# Redesigning a minibinder against DpdK

The target is DpdK, a phospholipase D-like domain-containing protein from Actinomycetes. The sequence used here may represent one domain of it.

Target sequence: MTRSARTIRISEQTRIRVAPVLRAVLLSEMLAPSPLIWLVSPWITDIDVIDNSAGEFDAVFGDESITVCRLSDALARINTAGAHIRIVTRPDNHNAPFLHRLKAMAPQGRLKVIQAPEIHEKTLCGQEWLLTGSMNFTIRGMTVNDEAVTYIQGGREPGQARIDLERRWEGAT

The site centres on a target helix that presents V21, R23, A24, L27, S28, E29 and L31, followed by a loop at A32 to S34. One flank is the stretch from A54 to G62. The other consists of strands bearing R6, I8, W129, Y151 and Q153, together with the loop residues Q127 and E128.

The binder has 75 residues and meets this surface mainly through helices 1 and 3.

Starting design: HDDLLRDDLYDARELVEEFRKARNTDEILRILREFAERHGFDDFDVEPFPKNPTKLLRDFLIDFLFYVEEKRRKR

Folding the sequences together gives this model.
């Protein structure tokens, strides 16, 4: 396809699942990382994002034999490859296992975690793509189709979202 | 599950390596066109040389991975 904007609406009505979209995006980022990735969500569970039990994704994981790639594994790998990662989430014990595992794996100079008790936004954003909507990064968000999520690639929206996130959270210390 | 995805991903990794070694715009365009032809991936159209080659590679990879996922679903 061309470099024109692509929009995918993920819902029960369109019968498109979020998991394949998220998988494709994370695989692409591991191969050719964005300079900066934002993950904004009130709740984050360290969900399984890529099932490599059959070796289908070995090309991306290299010499390391990884069976199941969790969200923290994917983000840490992208971060190690050079991406800055900024996470905005509520200061809630629900998020602690994900944050702890990610911090243990990711280079500290390129990872920033911002705790914001009032956020309601659910956004994953890279250089020229944006995944946004009502989906939580939880098991329910990956398997239940009653949430509305939009994936946008190209056009003006991903760049604008990045600028808005930088403006809103860059000064949060 | 299907071993075709694995082969496509190895080819995608090789594409990244070839792209990294490319010395000019013409070589980049040749690499992408040859890759697309080899995989029957006819959905891409590369406009005049973009300002950011890394962005071009990333957009191409994402589109290719969607194409591979769609190909697997229709089997």
């Amino acid at each position: 396809m061309t470099r024109s904007a692509r929009t995918i609406r993920i819902s029960e009505q369109t019968r498109i699942r979020v998991a394949p979209v998220l998988r494709a995006v994370l695989l692409s980022e591991m191969l050719a990382p964005s300079p900066l990735i934002w993950l904004v969500s009130p709740w984050i569970t360290d969900i399984d994002v890529i099932d490599n039990s059959a070796g289908e994704f070995d090309a991306v994981f290299g010499d390391e034999s990884i069976t199941v790639c969790r969200l923290s594994d994917a983000l840490a790998r992208i971060n190690t490859a050079g991406a800055h990662i900024r996470i905005v989430t509520r200061p809630d014990n629900h998020n602690a296992p994900f944050l702890h595992r990610l911090k243990a794996m990711a280079p500290q100079g390129r990872l920033k975690v911002i705790q914001a008790p009032e956020i309601h936004e659910k956004t994953l954003c890279g250089q020229e793509w944006l995944l946004t909507g009502s989906m939580n990064f939880t098991i329910r968000g990956m398997t239940v189709n009653d949430e509305a999520v939009t994936y946008i690639q190209g056009g003006r929206e991903p760049g604008q979202a990045r600028i808005d996130l930088e403006r809103r959270w860059e000064g949060a210390t | 599950h299907d071993d075709l995805l694995r082969d496509d991903l190895y080819d995608a990794r090789e594409l990244v390596e070839e792209f990294r070694k490319a010395r000019n715009t013409d070589e980049i365009l040749r690499i992408l066109r040859e890759f697309a032809e080899r995989h029957g991936f006819d959905d891409f159209d590369v406009e005049p040389f973009p300002k950011n080659p890394t962005k071009l590679l990333r957009d191409f990879l994402i589109d290719f991975l969607f194409y591979v996922e769609e190909k697997r679903r229709k089997r």

All structures and binding outcomes here are computational predictions, and none has been measured. Each step makes a change to the current lead, the best design up to that point, and is judged against it.

## The target's A54 to A59 stretch

Step 1 is Y10A in binder helix 1, and predicted affinity increases. The tyrosine rests against target A59, which the alanine only grazes. Elsewhere, binder R6 gains a hydrogen bond to the backbone of target A54, and binder E47 and R58 settle against target M1 and A32, respectively. Removing the bulky ring may let the binder seat more comfortably. Y10A is carried forward.

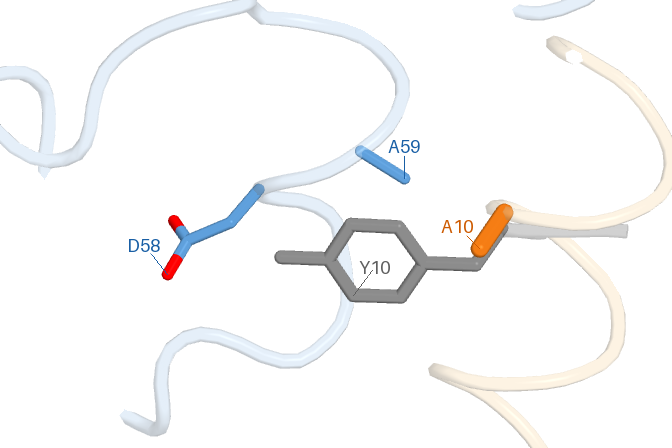
Y10A, with the old side chain in gray, the new one in orange and target D58 and A59 in blue. The close-ups each come from a single predicted structure, whose polar contacts are dashed; only those that persist from model to model count as bonds in the text.

Step 2, R72E near the end of helix 3, gives a predicted loss. The arginine forms a salt bridge with target E56 but also lies near the like charge of target R23. Glutamate might in principle pair with R23, yet it finds no stable partner. The bridge to E56 seems to be worth more than relief from that repulsion, and R72 stays.

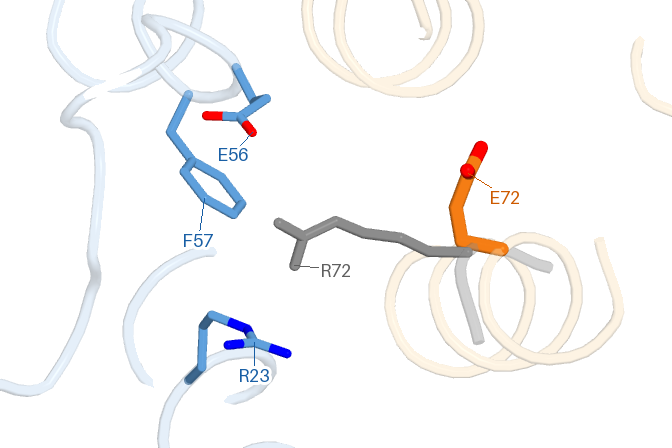
R72E beside target R23, E56 and F57.

In step 3, R6K in binder helix 1 is predicted to be neutral. The arginine's hydrogen bond to the backbone of target A54 gives way to lysine contacts with target G55 and E56. Either long, positive side chain appears to serve beside this acidic loop. The current lead keeps its arginine.

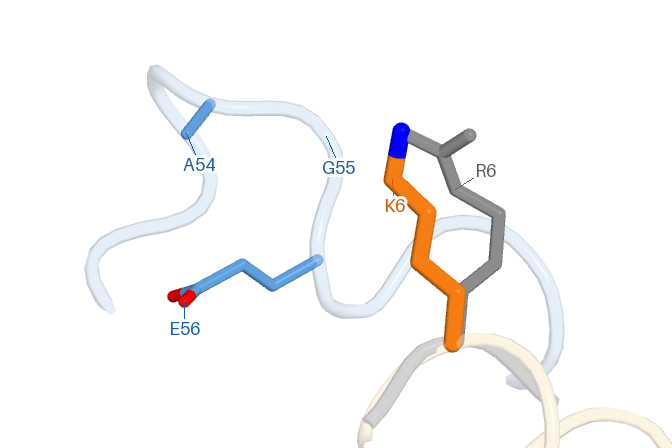
Binder R6K with target A54, G55 and E56.

## The central helix and the neighbouring loop

Step 4 makes L65Q in helix 3, and predicted binding is much weaker. Leucine lies across target A24, L27 and S28, whereas glutamine keeps only A24. Binder E47 also loses contact with target M1. A polar amide probably fits poorly on this largely nonpolar patch, where it would have to shed water for little return. The change is dropped.

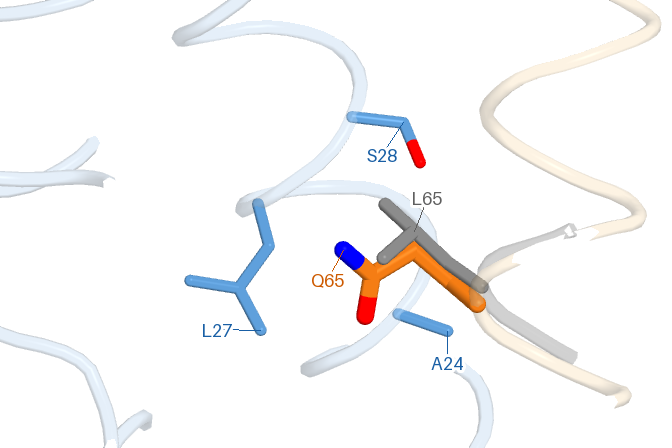
L65Q against target A24, L27 and S28.

Step 5, L61E in helix 3, brings a large predicted loss. The leucine sits against target L31. The variant cannot be placed on the target with confidence, so its contacts are unknown, but the cost of burying a charge against a hydrophobic side chain is a plausible cause. Binder L61 is retained.

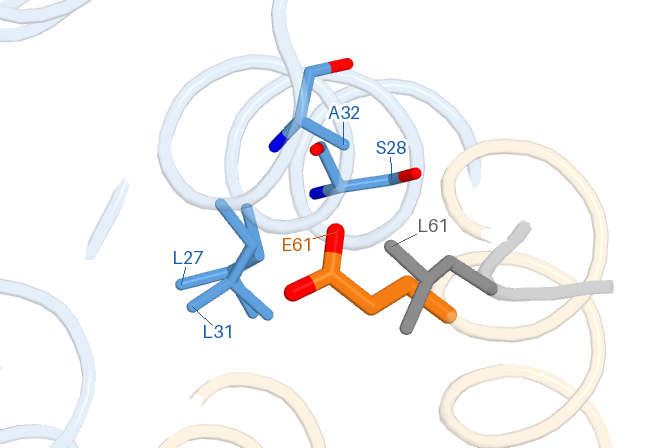
L61E laid onto the earlier design's pose, near target L27, S28, L31 and A32.

With L5I in helix 1, step 6 yields higher predicted affinity. Leucine leans on target E56 and F57, while isoleucine, which branches closer to the backbone, only brushes E56. This lighter contact does not explain the gain. The current lead becomes L5I + Y10A.

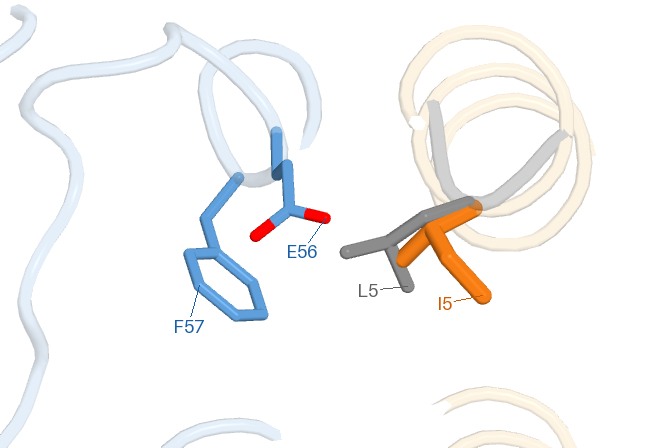
L5I next to target E56 and F57.

## The strands and their adjoining loops

Step 7 is D63A in helix 3, which is predicted to be strongly deleterious. The aspartate makes a salt bridge with target R6 and a hydrogen bond with target Q153. Alanine can form neither and scarcely reaches these residues. The carboxylate appears to fasten helix 3 to the target's strands, and it stays in place.

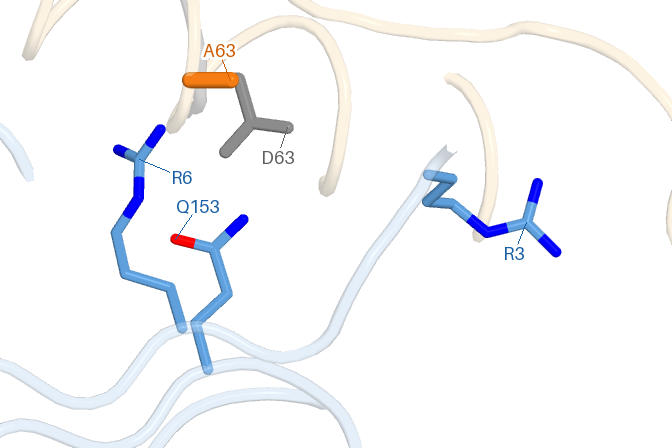
D63A with target R3, R6 and Q153.

In step 8, R58E in helix 3 lowers predicted affinity. Arginine lies against target Q127, while glutamate makes only glancing contact with target S28, A32 to P35, Q127 and E128. Binder L61 picks up a contact with target S28. The shorter side chain probably fills this space less well, and its charge may be unwelcome near target E128. R58 is kept.

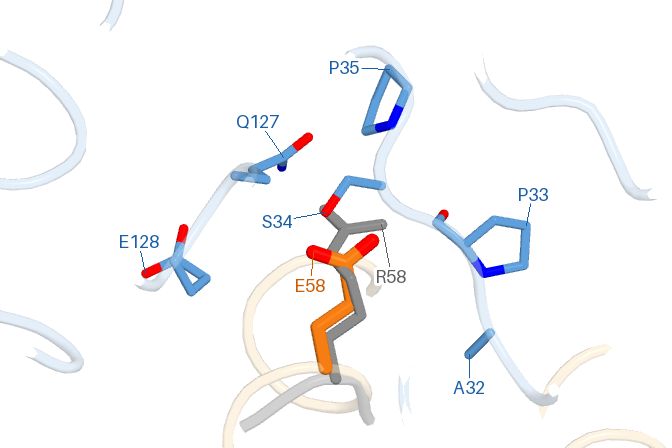
R58E among target A32, P33, S34, P35, Q127 and E128.

Step 9, D45E in a binder loop, leaves predicted affinity about the same. Aspartate has no lasting contact with the target, and the longer glutamate reaches target M1. Chain ends are often mobile, which may be why touching one adds little. The change is not adopted.

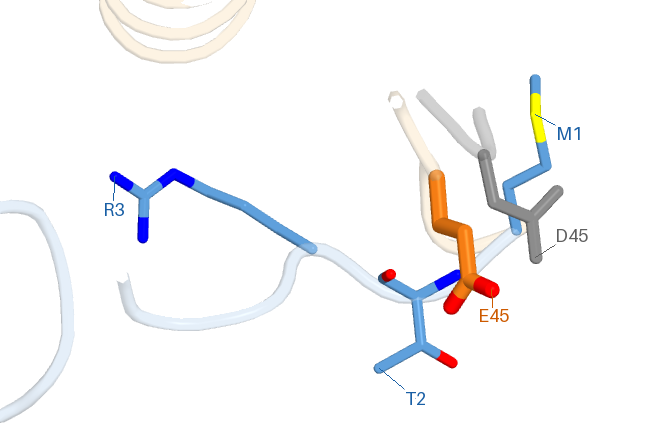
D45E near target M1, T2 and R3.

Step 10 makes F66S in helix 3, and predicted affinity decreases sharply. The phenyl ring nestles among target R6, I8, V21, A24 and Y151, spanning the strands and the central helix. The serine variant has no reliably modelled binding position. A small polar side chain presumably leaves this hydrophobic hollow unfilled, so F66 remains.

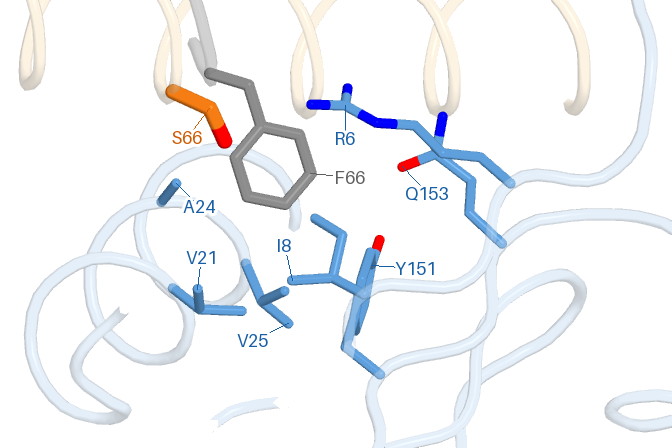
F66S with target R6, I8, V21, A24, V25, Y151 and Q153.

Step 11, D59R in helix 3, is predicted to be beneficial. Aspartate only skims target R3, E128 and Q153, whereas arginine lies along E128 and forms a salt bridge with it. Turning a like-charge pair into a complementary one is the likely benefit.

The surroundings also shift. Binder V16 meets target A32, and at target Q127 binder T54 gains a hydrogen bond and K55 a contact, while R58 loses its own. The current lead is now L5I + Y10A + D59R.

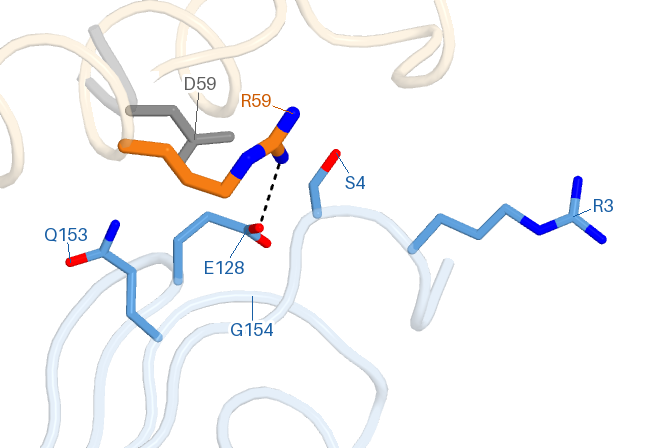
D59R beside target R3, S4, E128, Q153 and G154.

Step 12 applies D45E to this new lead, and predicted binding is essentially unchanged. Where aspartate has no steady partner, glutamate touches target M1 and hydrogen bonds to its backbone. However, binder R13 and T54 lose their hydrogen bonds to target V60 and Q127, and binder R58 fits less closely against target E29. These effects may cancel, and D45 stays.

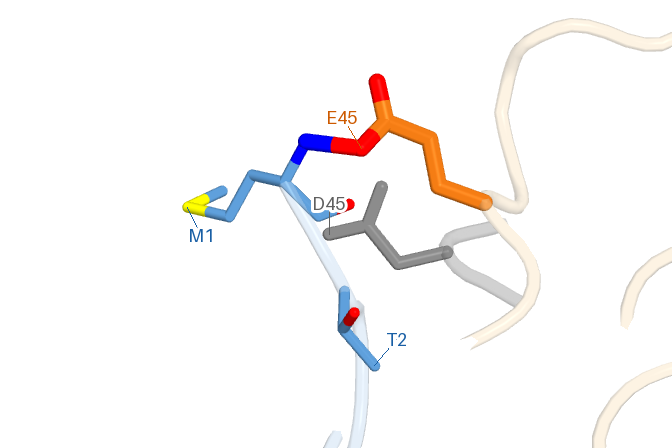
D45E alongside target M1 and T2.

## The patch around target L31

In step 13, R13A in helix 1 gives weaker predicted binding. Arginine lies over target L31 and hydrogen bonds to the backbone of target A59 and V60, while alanine simply touches A59. Binder K55 and R58 find new interactions, including a salt bridge from K55 to target E128, but binder V16 loses target A32, and T54 and K55 lose target Q127. The rearrangement apparently cannot replace the arginine's hold on the backbone. R13 is retained.

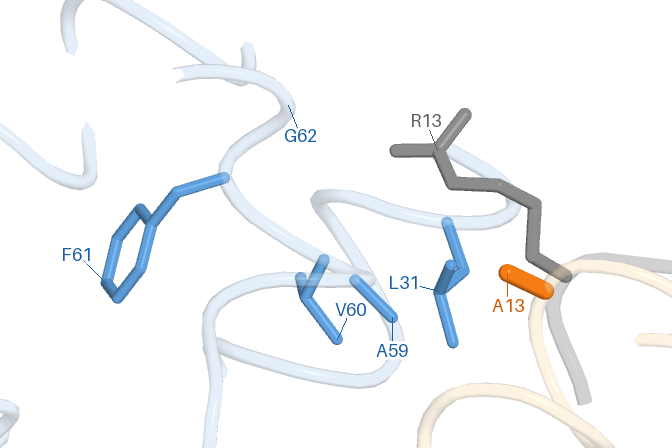
R13A with target L31, A59, V60, F61 and G62.

Step 14 is V16G, a turn further along helix 1, and it is predicted to be deleterious. Valine covers target L31 and A32, and glycine has no side chain to do so. Among other shifts, binder T54 loses its hydrogen bond to target Q127, and binder R58 trades a backbone hydrogen bond at target S28 for one at P33. Lost hydrophobic contact and glycine's tendency to loosen helices may both contribute. V16 stays.

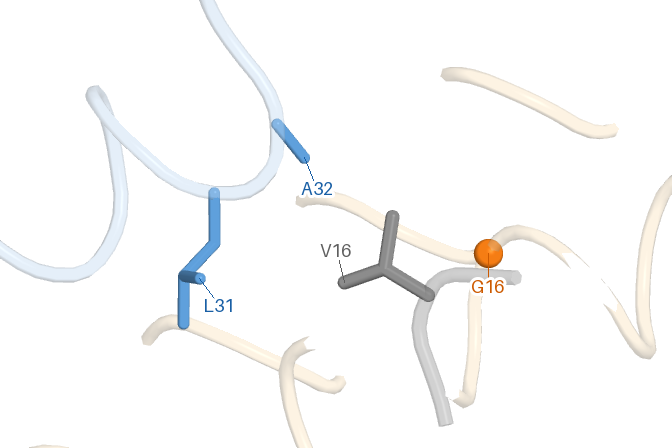
V16G facing target L31 and A32.

## The strand at target R6

Step 15, D43Q in a binder loop, is neutral for predicted affinity. The aspartate's salt bridge with target R6 disappears, glutamine finds no consistent partner, and binder D2 slips away from target E56. Binder D63 also pairs with target R6, which may make the loop's bridge dispensable. The current lead is unchanged.

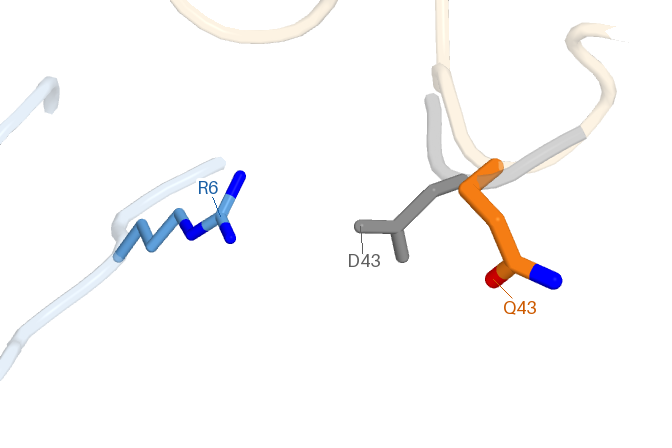
D43Q near target R6.

## Along the central helix

Step 16 makes L65Y in helix 3, with a large predicted loss. Tyrosine contacts target A24, L27 and S28, just as leucine does. Around it, binder L9, V16 and T54 lose their contacts with target V60, A32 and Q127, while binder R13, K55 and L57 gain others. The larger ring may push the binder into a poorer fit. Taken with L65Q, this suggests that both the size and the nonpolar character of leucine matter, and it is kept.

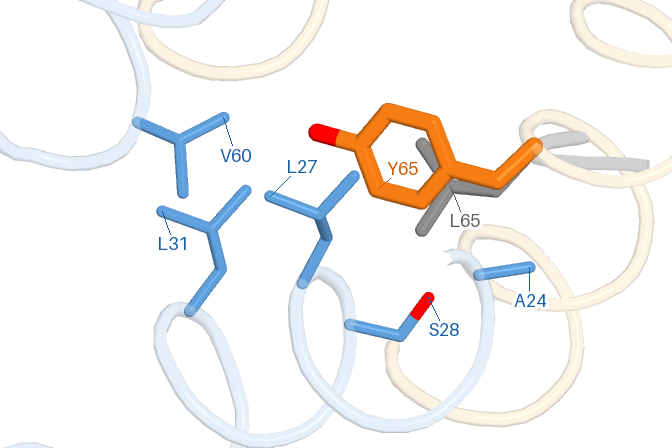
L65Y against target A24, L27, S28, L31 and V60.

In step 17, R58H in helix 3 decreases predicted affinity. In the current lead, this arginine hydrogen bonds to target S28 and to the backbone of S28 and A32, forms a salt bridge with E29, and rests against E128 and W129. Histidine touches target A32, S34, Q127 and E128 without those polar bonds. The salt bridge from binder R59 to target E128 also goes, as does the hydrogen bond from binder T54 to target Q127. Like glutamate, histidine probably lacks the reach and positive charge that suit this spot. R58 remains.

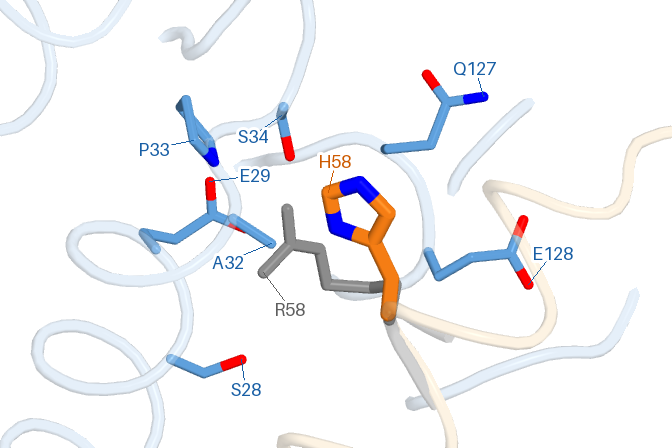
R58H among target S28, E29, A32, P33, S34, Q127 and E128.

Step 18, E69Y in helix 3, results in lower predicted affinity. Both side chains lie against target R23, but only glutamate forms a salt bridge with it. Nearby, binder I62 shifts from target Q153 to V25, and binder F66 loses contact with target R6. Charge pairing seems more useful here than aromatic bulk, and the change is dropped.

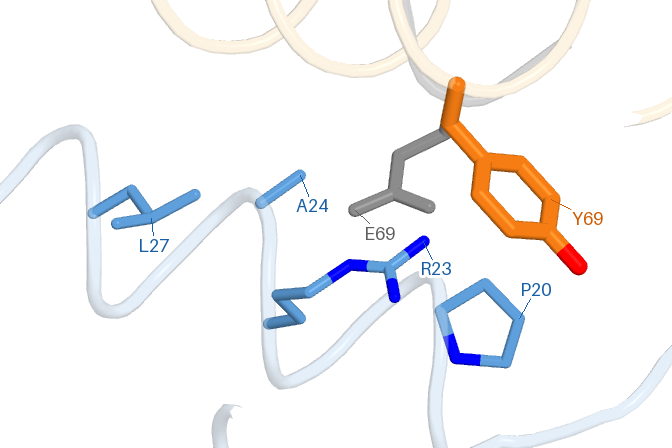
E69Y beside target P20, R23, A24 and L27.

## The whole interface

The best design overall is L5I + Y10A + D59R. Its predicted affinity is much higher than that of the starting design, and its interface is modelled with confidence.

Final design: HDDLIRDDLADARELVEEFRKARNTDEILRILREFAERHGFDDFDVEPFPKNPTKLLRRFLIDFLFYVEEKRRKR

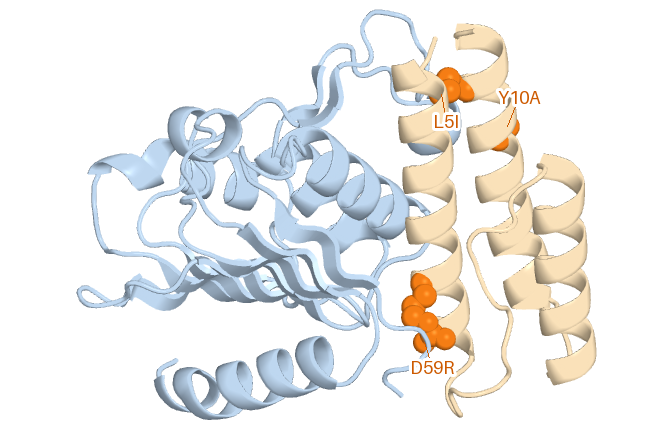
The final complex, with the target in pale blue, the binder in pale orange and the side chains that differ from the start as orange spheres.

The predictions favor a hydrophobic core on binder helix 3, with L61 against target L31, L65 across target A24, L27 and S28, and F66 between the target's helix and strands. On helix 1, V16 extends this nonpolar surface over target L31 and A32.

Around that core, they favor charges matched to the target. Acidic binder residues at 63 and 69 pair with target R6 and R23, and D63 appears especially important. Arginines at binder 58, 59 and 72 pair with target E29, E128 and E56, while binder R13 reaches the target backbone at A59 and V60.

At the rim, the models prefer alanine to tyrosine at binder position 10 and, for unclear reasons, isoleucine to leucine at 5. Binder positions 6, 43 and 45 tolerate the conservative changes tried, so an extra contact there need not bring a predicted gain.

The predictions argue against putting charged, polar or oversized side chains in the core, stripping the side chains from binder 13, 16 or 63, and removing or reversing the matched charges along helix 3.